# Stepwise changes to a minibinder against mitochondrial zinc maintenance protein 1

The target is mitochondrial zinc maintenance protein 1 from a fungus of the order Onygenales. Its binding site is largely helical, with a nonpolar floor and polar or charged edges. The starting design is an 87-residue minibinder that lays its first helix along this site.

Target sequence: MTLTVQALESVTYKHGVTMAFRHLYRTALKTVQYSSPSRYVIRWVLRSSFRKGTDVDFNPRRIVNTLHFLENASQLGSLERKILKTLTMVRYWQQPHIACNSPMVIGRIPRPQSIGARQFNRTLHLLNESMGLCLK

Starting binder sequence: DEEEEREELRMAFELGRLILKLGIKRAEEADGEDREEYIRRYKNMLKDLNAAEEAFHEVTDKYAEIMEEFAKLSKKRIEEEEEEEEQ

This is the structural model for those sequences.
């Protein structure tokens, strides 16, 4: 059941991306206990990040570290769990259908990233760099 | 809309605090020679982050007070100009 760096490095990029997506998605869903709002947010975030990724951006070590982070987040009261909940809450509000769901916004350009969202993403980037993760 | 942006910023500070707390937890679990120094540095960073959030709110509150006062003065000035035109 545990995905390893060696397993991801031993296959083609396309196969490795599929393996990473499935493990990240399954693990994240289990951690949020398959709740409705969170599961759709996780799916959207993962699909978005993997659509934008290239073989240069593929990092098996960060994927494995992120899986371990998510496993730790399954523990009630853990800091990892609080981080994941904070991330899913922010990403929930950033989904395109939430941001452009008003009839009054037909034809409107998607909302530009706010100062708060930029600072949140910068802070998340620092977490990823300091702990070798690829949270999105 | 404005409320959502304030909440995103609050979440950014909250994430920062959680990251520092995770760093402290991991440093406490390490047996390195510099263990206590890393813990001290992370705790100081946590204090600084909380102070930065307070300072940000103070600046934001002061800005709002100034703009509200400006709006009141502008409205009053317009009303006074209209009364003077009555002769």
């Amino acid at each position: 059941m545990t995905l390893t760096v060696q397993a991801l490095e031993s296959v083609t990029y396309k196969h490795g991306v599929t393996m990473a997506f499935r493990h990240l998605y399954r693990t994240a869903l289990k951690t949020v206990q398959y709740s409705s709002p969170s599961r759709y947010v996780i799916r959207w975030v993962l699909r978005s990040s993997f659509r934008k990724g290239t073989d240069v951006d593929f990092n098996p070590r960060r994927i494995v570290n992120t899986l371990h982070f998510l496993e730790n987040a399954s523990q009630l009261g853990s800091l990892e769990r609080k981080i994941l909940k904070t991330l899913t809450m922010v990403r929930y509000w950033q989904q395109p259908h939430i941001a452009c769901n008003s009839p009054m916004v037909i034809g409107r350009i998607p909302r530009p990233q706010s100062i708060g969202a930029r600072q949140f993403n910068r802070t998340l980037h620092l977490l990823n760099e300091s702990m070798g993760l690829c949270l999105k | 809309d404005e409320e959502e942006e304030r909440e995103e910023l609050r979440m950014a500070f909250e994430l920062g605090r959680l990251i520092l707390k995770l760093g402290i937890k991991r440093a406490e679990e390490a047996d390195g020679e510099d263990r206590e120094e890393y813990i001290r540095r992370y705790k100081n960073m946590l204090k600084d982050l909380n102070a930065a959030e307070e300072a940000f709110h103070e600046v934001t509150d002061k800005y709002a007070e100034i703009m509200e006062e400006f709006a009141k003065l502008s409205k009053k000035r317009i009303e006074e100009e209209e009364e003077e035109e009555e002769q």

None of these binders has been made or tested, so all structures and binding effects are computed predictions. Each step changes the binder residues of the current lead, the best design up to that point.

## Step 1: Asp1Glu

Asp1, in the binder's opening loop, forms a salt bridge with target Arg111. The Asp1Glu variant's predicted grip is about as tight as before, and the change is not kept. The model cannot place Glu1 reliably, though the conserved charge may explain the tolerance.

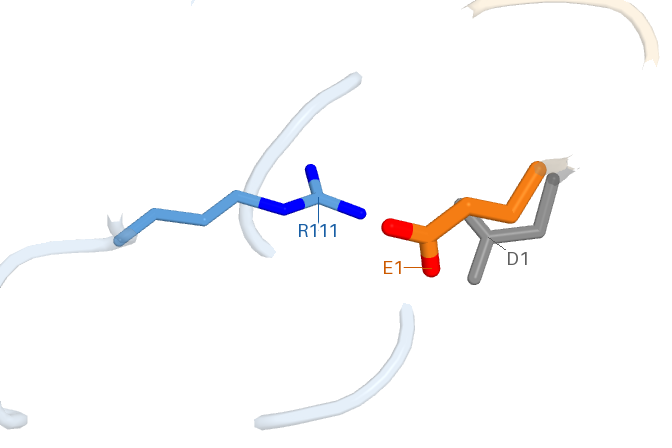
Asp1Glu near target Arg111, with the old side chain gray, the new one orange and target residues blue. In every panel, a dashed line is a polar contact in that particular model; the discussion ignores those that don't recur across predictions.

## Step 2: Leu9Thr

Leu9, on the first helix, rests against target Gly116 and Gln119. The Leu9Thr variant is predicted to associate about as readily as the current lead, which stays. The shorter threonine only grazes these residues, suggesting that close packing here adds little.

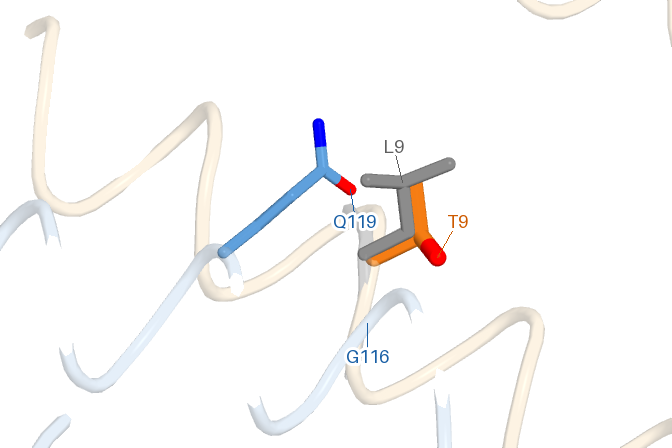
Leu9Thr with target Gly116 and Gln119.

## Step 3: Lys25His

Lys25, far along the first helix, lies against target Leu79. Predicted binding of Lys25His parallels the current lead, and lysine remains. Histidine hardly reaches Leu79, so that contact appears to be a minor one.

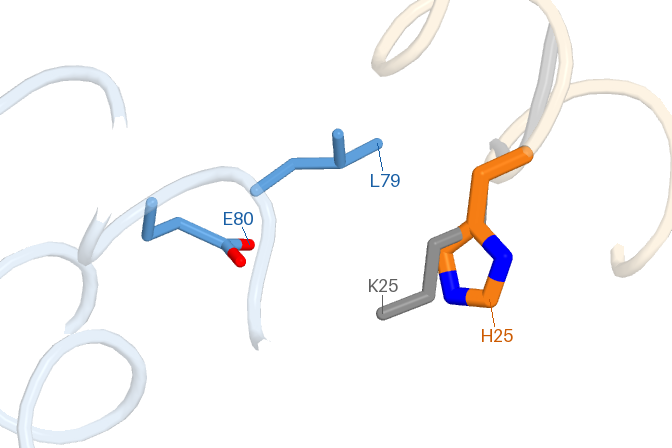
Lys25His with target Leu79 and Glu80.

## Step 4: Ile19Glu and Leu22Trp

On the first helix, Ile19 contacts target Thr123 and Leu127, while Leu22 contacts target Leu79 and Met131. The double variant's computed binding is judged worse, and both changes are dropped. Neither new side chain has a dependable placement. A charge beside Leu127 or a bulky ring at position 22 could disturb the nonpolar packing, but their effects cannot be separated.

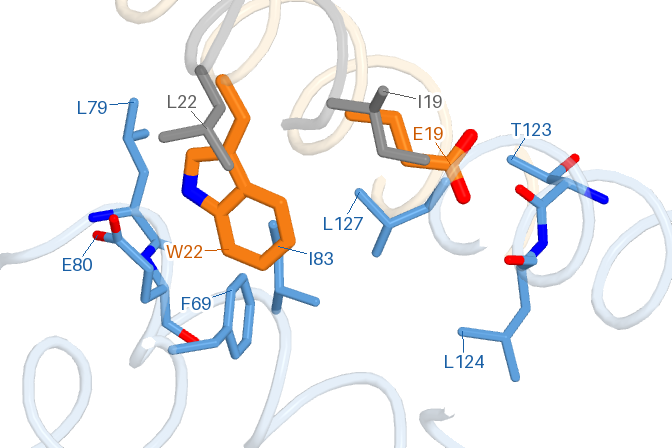
Ile19Glu and Leu22Trp overlaid on the earlier design's pose, with target Leu79, Ile83, Thr123 and Leu127.

## Step 5: Ala12Ile and Leu18Ile

Ala12 sits against target Gln119 and Phe120, and Leu18, further along the same helix, meets target Lys82 and Ile83. Under Ala12Ile and Leu18Ile, the interface is predicted to weaken, so the current lead stands. The new contacts are uncertain. Isoleucine may crowd the space that alanine occupies, or its branching near the backbone may fit poorly at position 18.

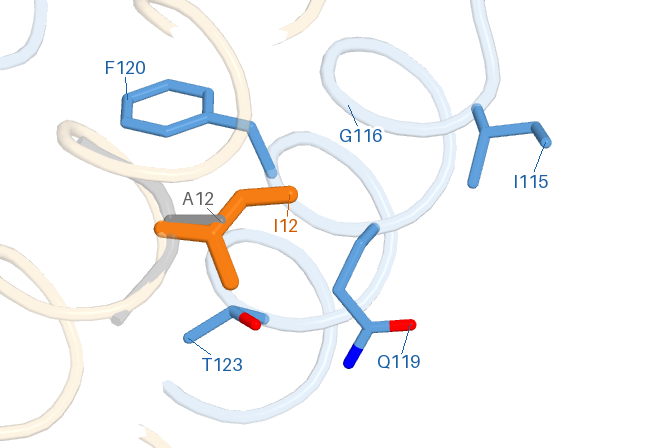
Ala12Ile overlaid on the earlier design's pose, with target Gly116, Gln119 and Phe120.

## Step 6: Leu22Ile

Leu22 is in contact with target Leu79 and Met131. With Leu22Ile, the complex is expected to be about as stable as before, and the change is not adopted. Isoleucine keeps both partners, although binder Lys25 loses touch with Leu79. Similar size and hydrophobicity seem sufficient here.

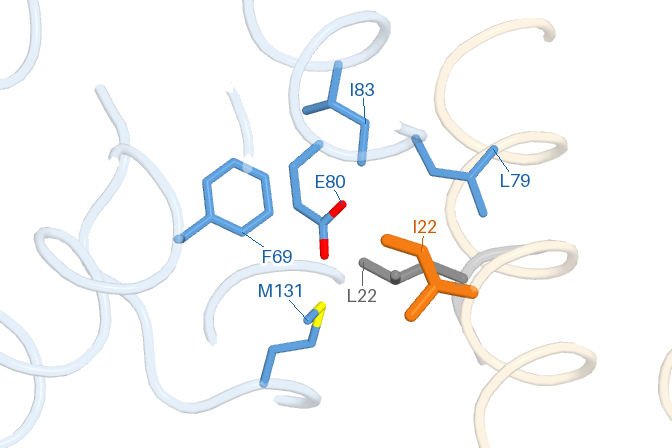
Leu22Ile with target Leu79, Ile83 and Met131.

## Step 7: Lys25Arg

Binder Lys25 leans on target Leu79. The Lys25Arg variant's predicted grip is tighter, and it becomes the current lead. Arginine forms a salt bridge with target Glu80. Its longer reach and broad guanidinium group probably allow a pairing that neither lysine nor histidine makes.

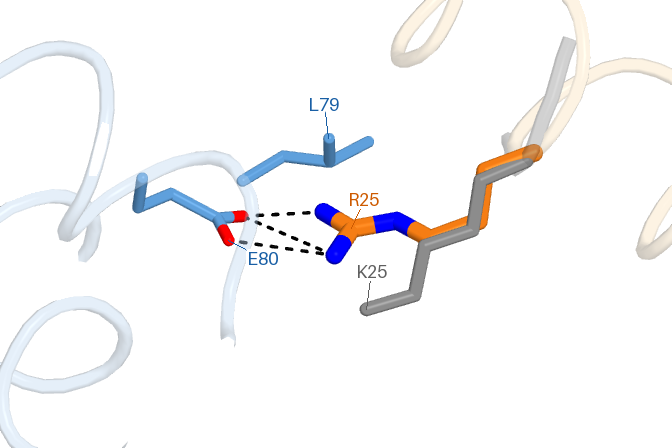
Lys25Arg with target Leu79 and Glu80.

## Step 8: Arg25Ile

Arg25 pairs with target Glu80. The Arg25Ile variant is predicted to associate far less readily, so arginine stays. Isoleucine has no reliable modelled position and cannot form a salt bridge. Losing that pairing may be only part of the cost, since a branched, nonpolar side chain could also sit badly beside Glu80.

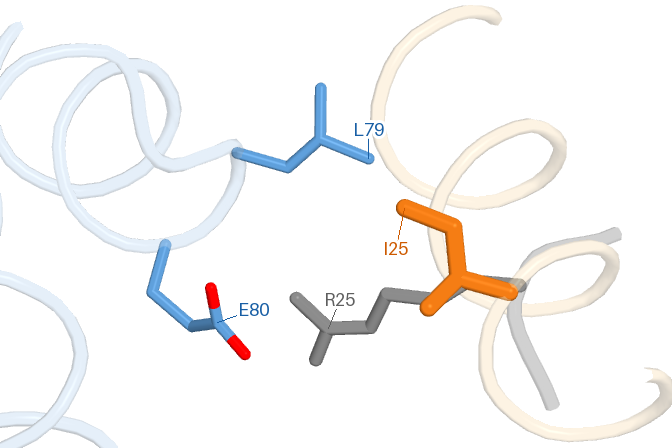
Arg25Ile with target Leu79 and Glu80.

## Step 9: Glu8Lys

Glu8, early in the first helix, hydrogen bonds to target Ser114 and lies against Gly116 and Ala117. Predicted binding of Glu8Lys underperforms the current lead, and the change is discarded. Lysine keeps the packing but loses the hydrogen bond, and binder Glu5 bonds to Ser114 instead. The site seems to prefer an acceptor at position 8, though the reversed charge may also matter.

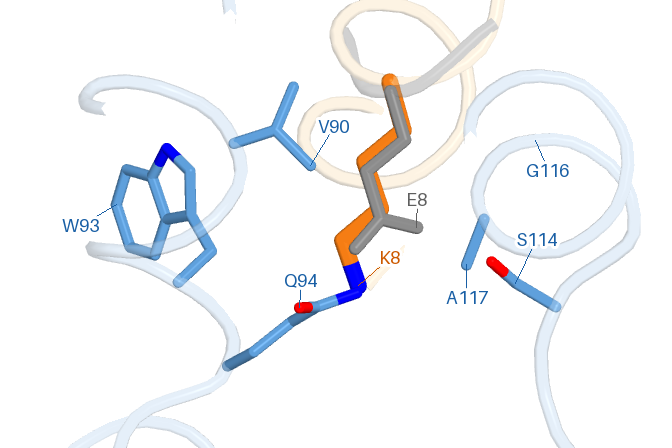
Glu8Lys with target Ser114, Gly116 and Ala117.

## Step 10: Ile19Val and Val59Gly

Ile19 touches target Thr123 and Leu127, whereas Val59, on the third helix, has no consistent target contact. The double variant's computed binding is judged better, and both changes are carried forward.

Val19 retains only Leu127, and Gly59 makes no lasting contact. Elsewhere the third helix engages: binder Tyr63 meets target Gln119 and hydrogen bonds to Thr123, and binder Glu68 forms a salt bridge with target Arg122. Binder Glu4 and Glu8 lose contact with target Trp93 and Ala117, respectively. Smaller side chains may let the third helix settle against the target, but neither change can be credited alone.

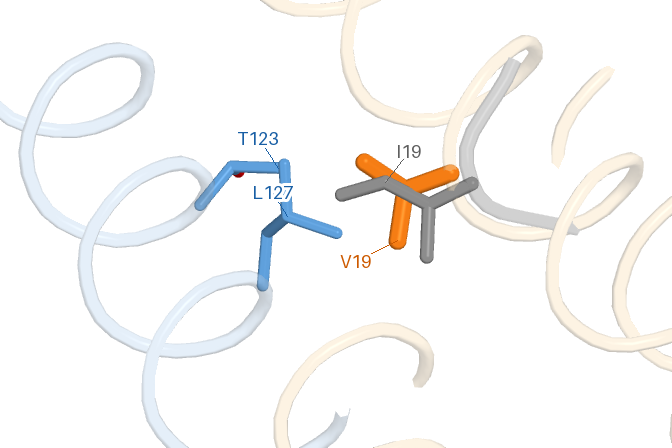
Ile19Val with target Thr123 and Leu127.

## Step 11: Leu18Val

Leu18 rests on target Lys82 and Ile83. Under Leu18Val, the interface is predicted to become weaker, and leucine is retained. Valine keeps both partners and adds target Leu79, while binder Met67 gains target Thr123, so the contacts do not explain the decline. Valine, like the isoleucine in step 5, branches near the backbone and may suit this helix less well.

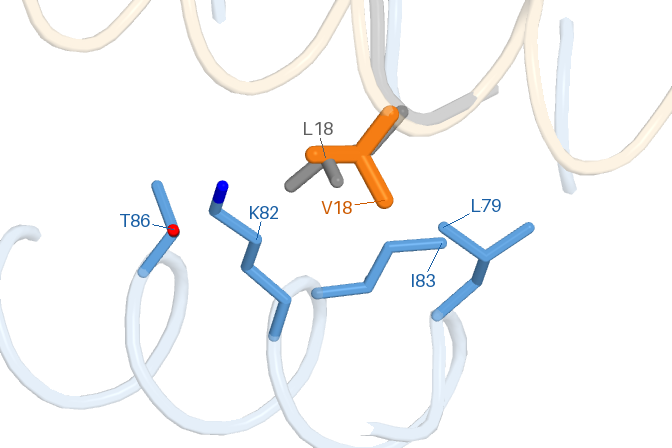
Leu18Val with target Leu79, Lys82 and Ile83.

## Step 12: Leu22Asp

Leu22 sits against target Leu79 and Met131. With Leu22Asp, the complex is expected to be much less stable, and the change is rejected. The aspartate cannot be placed with confidence. Burying a charge among nonpolar residues, near target Glu80, is probably costly in a way that isoleucine is not.

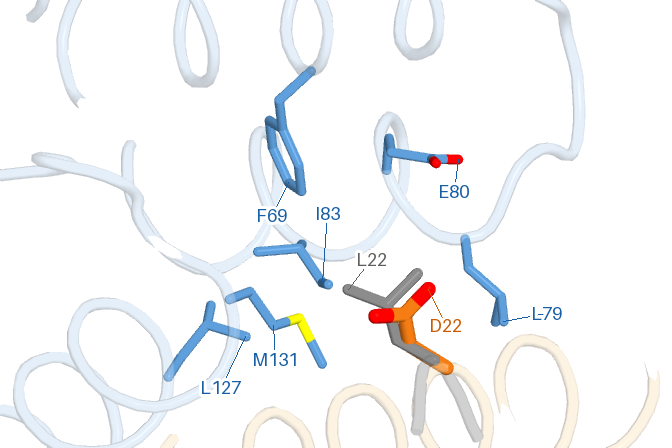
Leu22Asp with target Leu79, Glu80 and Met131.

## Step 13: Glu5Leu

In the current lead, Glu5 only brushes target Ser114 and Ile115 from the start of the first helix. The Glu5Leu variant's predicted grip is essentially unchanged, and glutamate stays. Leucine skims the same residues and Gly116, probably burying too little surface to matter.

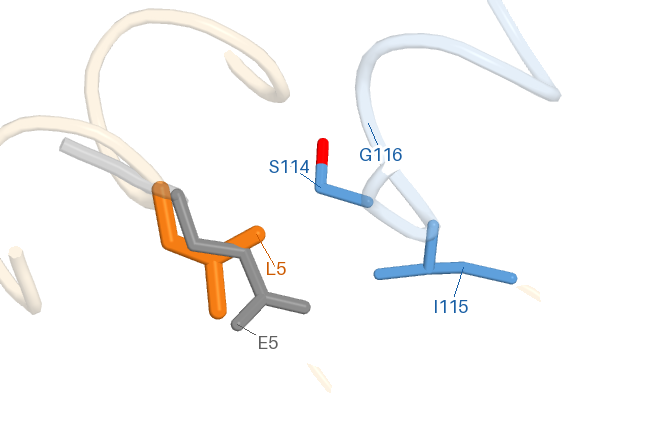
Glu5Leu with target Ser114, Ile115 and Gly116.

## Step 14: Leu15Glu

Leu15, midway along the first helix, nestles among target Ile83, Phe120, Thr123 and Leu124. The Leu15Glu variant is predicted to associate far less readily, and it is set aside. Glutamate's placement is unresolved. The likely cause is a charge entering a largely hydrophobic pocket with nothing to neutralize it.

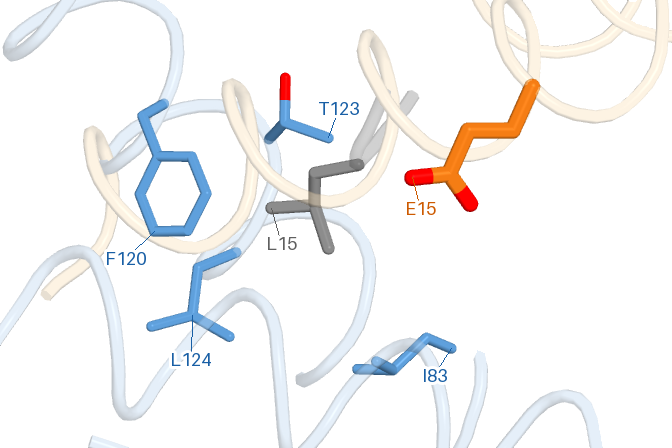
Leu15Glu overlaid on the earlier design's pose, with target Ile83, Phe120, Thr123 and Leu124.

## Step 15: Met11Leu

Met11, on the first helix, covers target Thr86, Met89, Val90 and Phe120. Predicted binding of Met11Leu roughly matches the current lead, which is kept. Leucine loses Phe120 but holds the rest, so a somewhat shorter hydrophobic side chain appears adequate.

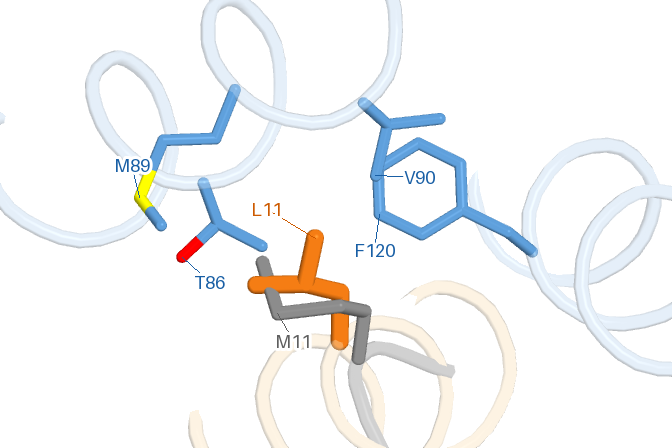
Met11Leu with target Thr86, Met89, Val90 and Phe120.

## Step 16: Tyr42Ala and Ala71Lys

Tyr42, on the second helix, has no regular target contact, while Ala71, on the third, touches target Leu126. The double variant's computed binding is judged about equivalent, and neither change is kept. Ala42 makes no steady contact, and Lys71 still meets Leu126, plausibly through its aliphatic stem. Binder Val19 gains target Thr123, and binder Arg26 hydrogen bonds to the backbone of target Ser130, without net predicted benefit.

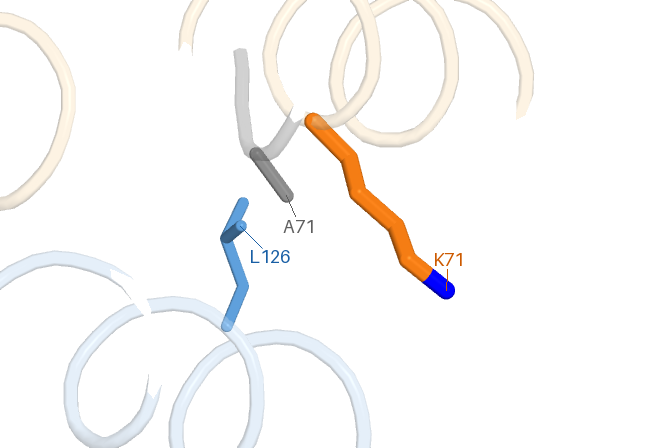
Ala71Lys with target Leu126.

## Step 17: Asn50Arg

Asn50, on the second helix, makes no persistent contact with the target. Under Asn50Arg, the interface is predicted to become stronger, and the variant becomes the current lead. Arg50 has no persistent contact either, so direct interactions do not explain the gain. Arginine's greater helix propensity or its effect on this acidic binder's charge might contribute.

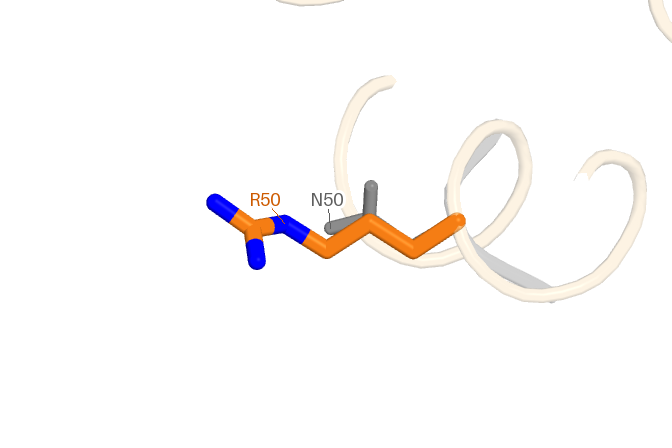
Asn50Arg, with no target residue close enough to be drawn.

## The final design

The best design overall carries Ile19Val, Lys25Arg, Asn50Arg and Val59Gly. Its predicted binding is far better than that of the starting design, and its interface is modelled with confidence.

Final binder sequence: DEEEEREELRMAFELGRLVLKLGIRRAEEADGEDREEYIRRYKNMLKDLRAAEEAFHEGTDKYAEIMEEFAKLSKKRIEEEEEEEEQ

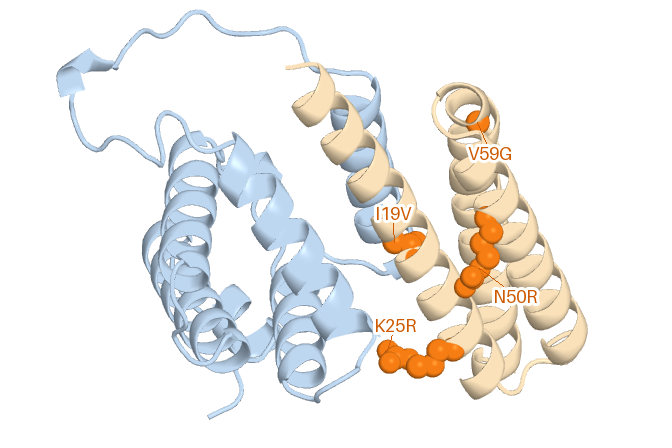
The final complex, with the target pale blue, the binder pale orange and side chains that differ from the start as orange spheres.

## What the target wants from a binder

The predictions favor a helix with a hydrophobic face. Binder Leu15 fills the pocket around target Ile83, Phe120 and Leu124, and position 22 takes leucine or isoleucine against target Leu79 and Met131. Position 11 accepts methionine or leucine, while position 18 prefers leucine to valine. Small Ala12 and nonpolar Val19 complete this face, though both positions were changed only in pairs.

Polar contacts flank this core. The models favor arginine at binder position 25 to pair with target Glu80, and glutamate at position 8 to bond with target Ser114. The third helix extends the final interface through Tyr63, Glu68 and Ala71, which meet target Thr123, Arg122 and Leu126, respectively, with Thr60 against target Ile115 and Met67 against Thr123. Arg50 and the Val19–Gly59 combination are also favored, apparently for indirect reasons, whereas positions 1, 5 and 9 tolerate the substitutions tried.

The predictions weigh most heavily against acidic residues at positions 15 and 22 and isoleucine at 25. They also disfavor lysine at 8, valine at 18, and the combinations Ile19Glu with Leu22Trp and Ala12Ile with Leu18Ile.